Student: The target is the archaeal nascent polypeptide-associated complex protein.

Target sequence: MISNRQARRMMEKMGLNVEEIEGVKEVIMQMEGGRMIRVKDPTVYKLRTKEKDIAIYNVMGKEEVAEGEEEFTLSEEDVKLVMEQTGVTRDQAIQALVEAGGDLAAAILKLQQQSGN

Starting binder: PPYSIYVTVTRDDDDDDDDGGPLVRVVVRIRLRDGTVSIFDFEFRDNGTYTLRDVISLALYLFSFFLSLRRRRQ

Modelled complex:
Amino acid sequence: MISNRQARRMMEKMGLNVEEIEGVKEVIMQMEGGRMIRVKDPTVYKLRTKEKDIAIYNVMGKEEVAEGEEEFTLSEEDVKLVMEQTGVTRDQAIQALVEAGGDLAAAILKLQQQSGN
Amino acid sequence: PPYSIYVTVTRDDDDDDDDGGPLVRVVVRIRLRDGTVSIFDFEFRDNGTYTLRDVISLALYLFSFFLSLRRRRQ
């Protein structure tokens, strides 16, 4: 875990300046896999840097989940379990979990059907 | 802690820019107990300058700062 001293040093090297972006009515973030995150009436900050290799935005507000999309998180523990039970690669386990919406049992069953077992 | 943290990492494996490394996007989403979310969207080249751990630590540090700003407005 990085210390506050290390974070402050990182900020000093970046020359971070925080600017509020006014007049933003909505922020829509389209993620891989078709997931969409909406924040209505957000407070948006742009963190300006002197370095050109990093861009940072902060969006604060009430998150809105689009109808018909499920929000889930993959745990490393679940990915390992799928790998152990099915013998597939990490990428295959992740893909199966995504397709099953995070349902561990469904992901395992699907992979076992693909293996003919 | 009174918040949940979600991290999504995306790498562009087609990028071979001379400036170094693939383009990486890290989205750190922090949800508070009242349903408010603070989302940090980082985009940088993975050329050894920043690690994922550095980015997450920076997000948590900045989160404390922005949370302080929000409390002032209340």

Tutor: All structures and outcomes here are computed predictions, untested by experiment.

Student: The first trial makes R29→A and T36→K in the binder's strands. R29 forms salt bridges with target E63 and E71, touches I37 and lies near the like-charged R35, while T36 rests against target G61. Is predicted binding lost?

Tutor: Yes, it declines, and the variant has no reliable placement on the target. Losing the salt bridges is a plausible cause, though the lysine could also contribute.

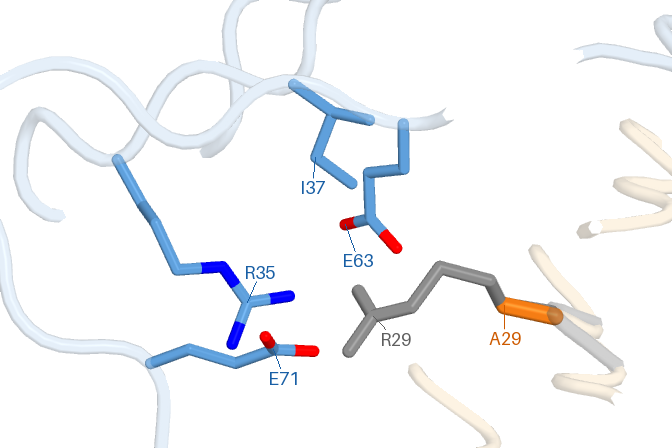
R29→A near target R35, I37, E63 and E71, with the old side chain gray, the new one orange and target residues blue. These views use one predicted model apiece and draw its polar contacts as dashes; some don't hold up in repeat predictions, and the text doesn't count them.

Student: Next come I39→E and D41→A, in the binder's third strand. Both original residues touch target M29, and their backbones pair with target V59 and Y57, respectively. Does the modelled binder attach better?

Tutor: No, it attaches less well, with no dependable pose. Glutamate probably puts a charge on a greasy surface, but I can't separate its effect from the alanine's.

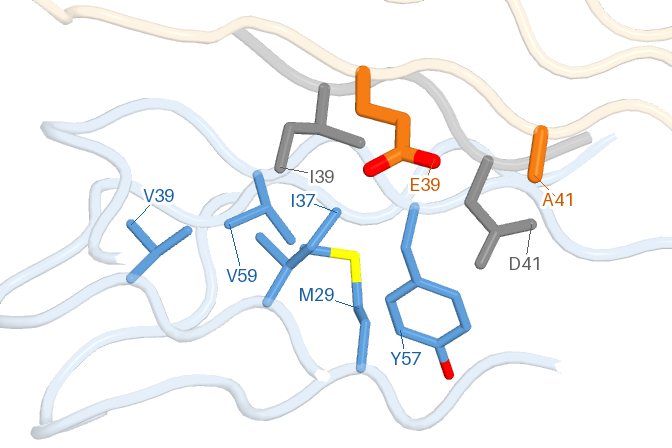
I39→E and D41→A beside target M29, Y57 and V59.

Student: Binder Y6, in the first strand, lies against target T73. Does Y6→F compromise predicted recognition?

Tutor: No, recognition is essentially unaffected. Phenylalanine still meets T73, suggesting that the hydroxyl is dispensable. Binder R73 also gains a salt bridge with target E20, but the starting design stays.

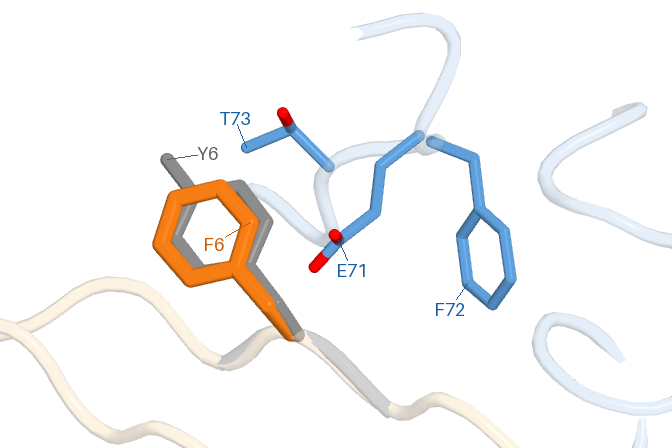
Y6→F near target E71, F72 and T73.

Student: Y61, in the binder's helix, touches target N4, A7 and M11. Would the predictions make me regret ordering Y61→I?

Tutor: No, it improves predicted binding and gives the best design so far. Isoleucine contacts target I2, A7 and M10. Binder F42 also reaches target I54 and binder Y50 hydrogen bonds to target D53, although binder R29 loses its bridge to E71. A compact hydrophobic side chain may fit the target's helix better than a bulky ring.

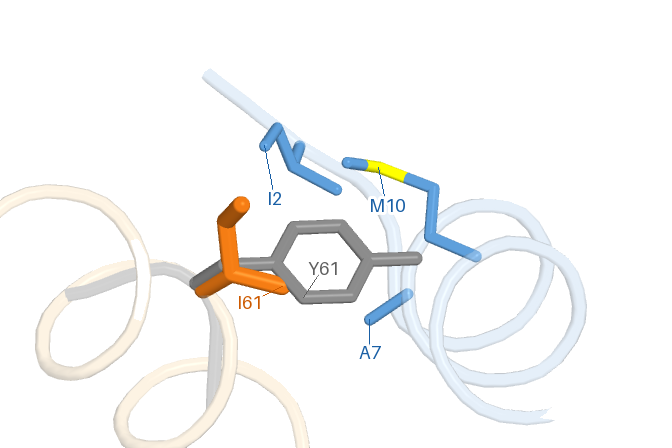
Y61→I beside target I2, A7 and M10.

Student: Building on that, we have the strand mutations V27→I and F44→R. Binder V27 touches target M29 and M31, and F44 touches target I54. Is binding expected to be lost?

Tutor: Yes, it declines sharply. I27 keeps only M31, and R44 merely grazes target D53. New contacts elsewhere, including binder Y3 with target R90, don't compensate. I suspect the loss of the ring against I54, but neither mutation is tested alone.

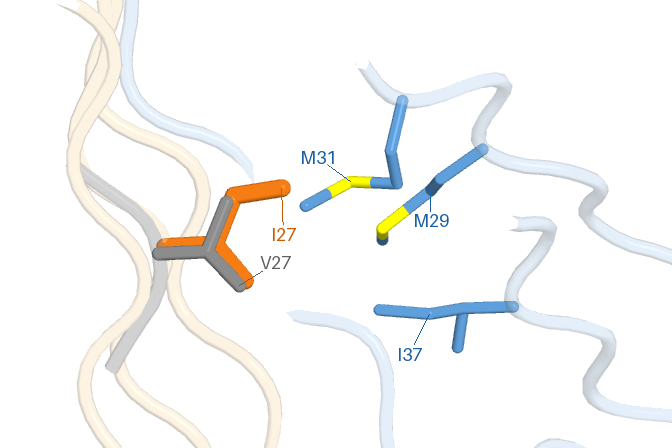
V27→I near target M29, M31 and I37.

Student: Now I39→W and I61→E. Binder I39 sits against target M29 in the strand pairing, and I61 meets target I2, A7 and M10. Is attachment predicted to improve?

Tutor: No, it is much poorer, and no trustworthy pose emerges. Tryptophan may crowd the strands, while glutamate brings charge to a nonpolar patch. Either could be responsible.

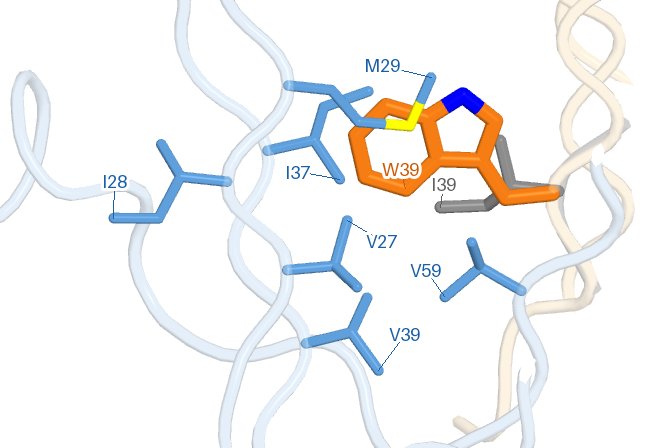
I39→W among target M29, I37, V39 and V59.

Student: Binder F40 leans on target N58, while binder D41 touches target M29 and pairs its backbone with Y57. Do F40→I and D41→M compromise modelled recognition?

Tutor: Yes, severely, leaving the binder's position uncertain. F40's flat ring may provide packing that isoleucine can't, although methionine could share the blame.

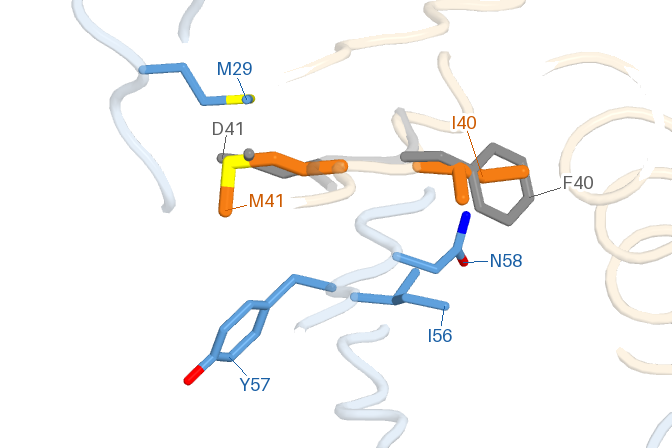
F40→I and D41→M near target M29, I56, Y57 and N58.

Student: In the best design so far, binder R45 in the third strand has no lasting target contact. Would I regret R45→E?

Tutor: Not really; predicted binding is unchanged. Glutamate makes no consistent contact either, which probably explains why reversing the charge matters so little. We keep arginine.

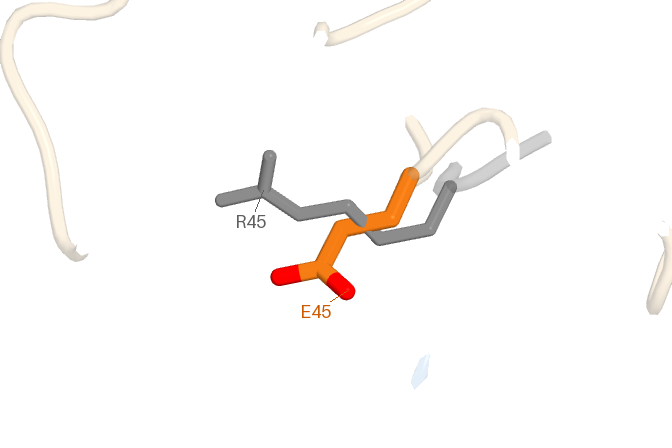
R45→E, with no target residue close enough to be drawn.

Student: In the binder's helix, L58 touches target M14, and F66 nestles among target V18, Y45, L47 and N58. Is predicted binding lost with L58→F and F66→H?

Tutor: Yes, it falls steeply, and there is no convincing pose. The smaller, more polar histidine likely suits that mostly hydrophobic site poorly, and a ring at 58 may also crowd the target.

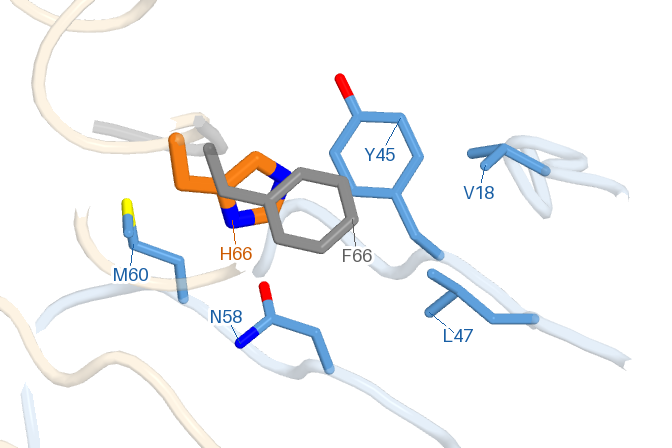
F66→H among target V18, Y45, L47, N58 and M60.

Student: Binder E43 forms a backbone hydrogen bond with target A55. Does the modelled binder attach better after E43→F?

Tutor: No, about as before, so glutamate stays. The backbone bond remains and the ring adds contact with A55. This position seems to contribute mainly through its backbone.

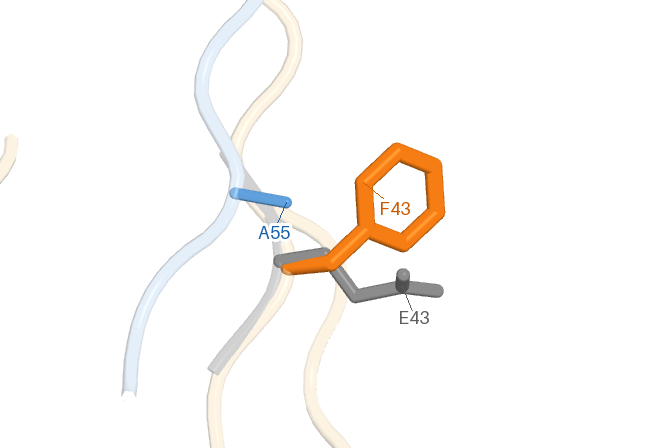
E43→F beside target A55.

Student: L69, in the binder's helix, has no persistent target contact. Does L69→V compromise predicted recognition?

Tutor: No, recognition is about the same. Valine doesn't engage the target either, so little appears to be at stake, and we keep leucine.

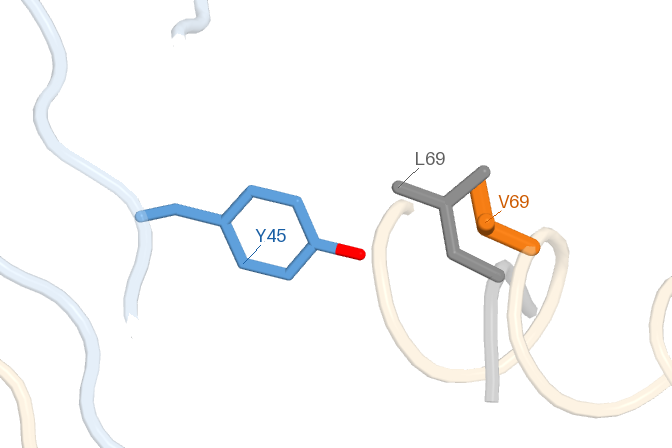
L69→V near target Y45.

Student: Next are D41→F and S64→P. Binder D41 touches target M29 and pairs with Y57, while S64, in the helix, only brushes target I2. Would I regret ordering these?

Tutor: No, predicted binding improves, and this becomes the best design so far. F41 keeps the backbone bond and lays its ring against target Y57, while P64 lightly touches target I2 and N4. Binder L67 gains contact with target M60, and binder L62 loses target L47. Aromatic packing is an appealing explanation, but proline may help by reshaping the helix, so the credit goes to the pair.

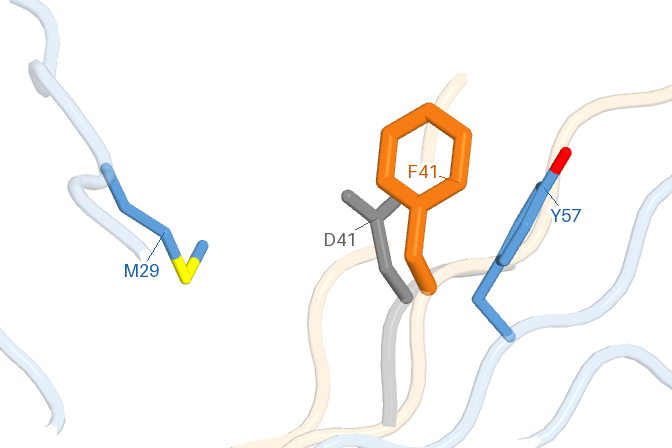
D41→F beside target M29 and Y57.

Student: In this design, binder G35 in the third strand pairs its backbone with target E63, and binder L69 now rests on target Y45. Is predicted binding lost with G35→A and L69→Q?

Tutor: No, it's preserved, though neither mutation is carried forward. A35 keeps the backbone bond, and Q69 only skims Y45. Binder R70 gains a hydrogen bond to target T43 while some packing elsewhere disappears, so the small changes may balance.

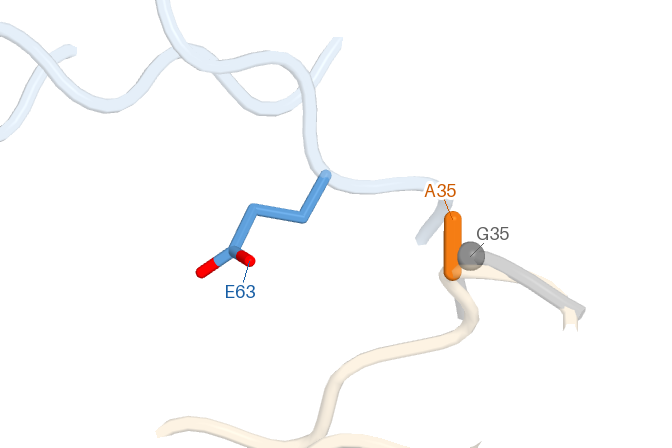
G35→A beside target E63.

Student: V55, in the binder's helix, makes only glancing contact with target I54. Is attachment expected to improve with V55→N?

Tutor: No, it attaches less well. Asparagine has no stable target contact, and binder Y50 loses its hydrogen bond and packing with target D53. Valine may support the nearby loop, so even a residue with little direct contact could matter.

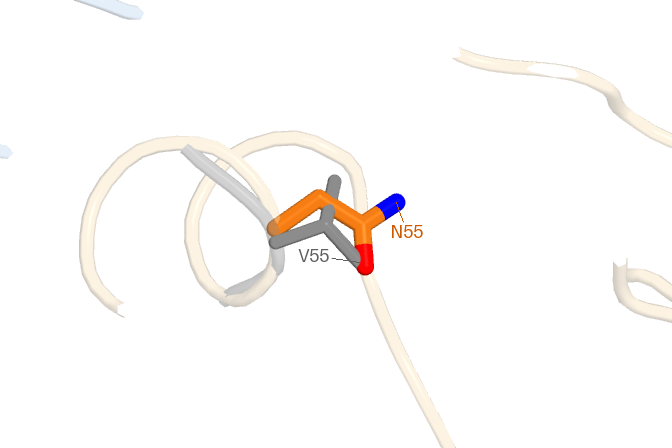
V55→N, with no target residue near enough to be drawn.

Student: Now L69→R and R70→Y, in the binder's helix. L69 rests on target Y45. R70 lies against target M60 and G61 and hydrogen bonds to the backbone of target D41 and M60. Is modelled recognition compromised?

Tutor: No, it improves, giving a new best design so far. R69 both touches and hydrogen bonds to target Y45. Y70 stays against target M60 and G61 without the old hydrogen bonds, and binder F66 also reaches M60. Arginine's long chain and polar tip may suit Y45, and a ring may cover M60 well, but their separate contributions are unknown.

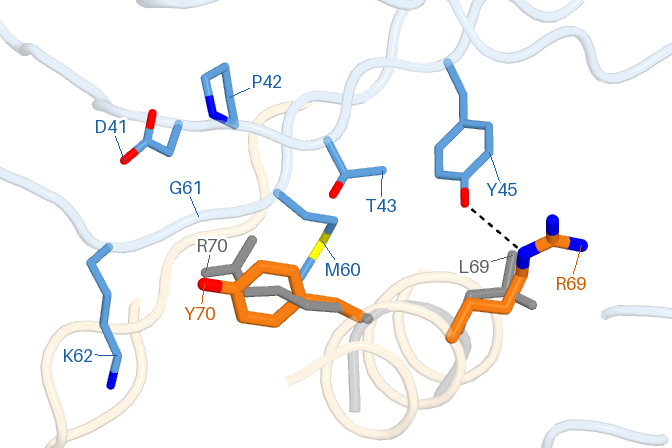
L69→R and R70→Y near target D41, Y45, M60 and G61.

Student: Binder F42, in the third strand, contacts target I54 and I56, while L60 in the helix just grazes target I2. Would I regret F42→W and L60→I?

Tutor: Probably; predicted binding gets much worse. W42 still meets both isoleucines, but I60 makes no regular contact. Binder F44 loses target I54, binder Y50 loses target D53, and binder R69 comes near the like-charged target R8. The larger ring may displace its neighbours, though the helix mutation could also be responsible.

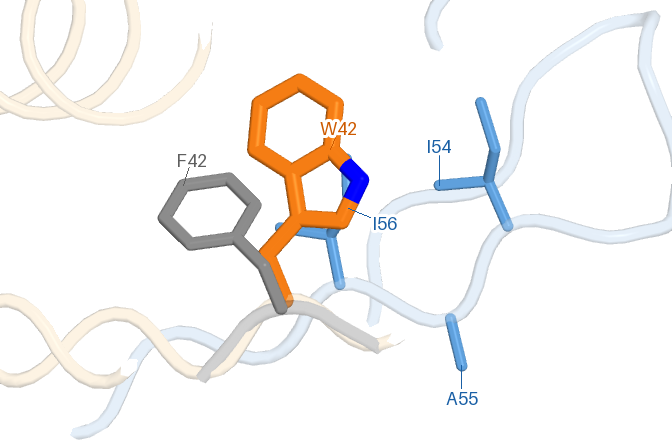
F42→W beside target I54, A55 and I56.

Student: Which design is best overall?

Tutor: The one carrying D41→F, Y61→I, S64→P, L69→R and R70→Y. It is predicted to bind far better than the starting design, and its interface is modelled with confidence.

Final binder: PPYSIYVTVTRDDDDDDDDGGPLVRVVVRIRLRDGTVSIFFFEFRDNGTYTLRDVISLALILFPFFLSRYRRRQ

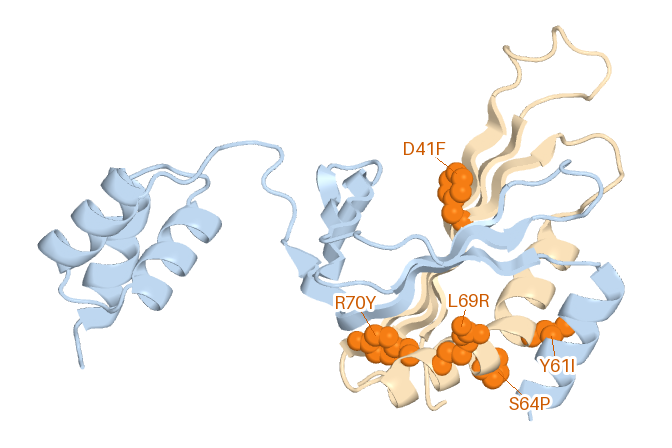
The final complex, with the target pale blue, the binder pale orange and side chains that differ from the start as orange spheres.

Student: What does this target want from a binder?

Tutor: The predictions favor a strand that pairs with the target's sheet from A55 to E63, through the backbone of binder positions 35, 37, 39, 41 and 43. Along it, they favor isoleucine at 39 against target M29, and phenylalanines at 40, 41, 42 and 44 against target N58, Y57, I56 and I54. Binder R29 and R31 complement target E63, and binder Y50 holds target D53.

On the binder's helix, they favor hydrophobic L58, I61 and L62 against target M10, M11 and M14, with P64 by target I2 and F66 among target V18, Y45 and L47. R69 and Y70 are favored together against target Y45 and M60.

They argue against charge at binder 39, 44 or 61, extra bulk at 39, 42 or 58, and giving up R29, F40 or F66, though those warnings all come from paired mutations. Asparagine at 55 is unfavorable on its own, while positions 6, 43 and 45 tolerate the substitutions tried.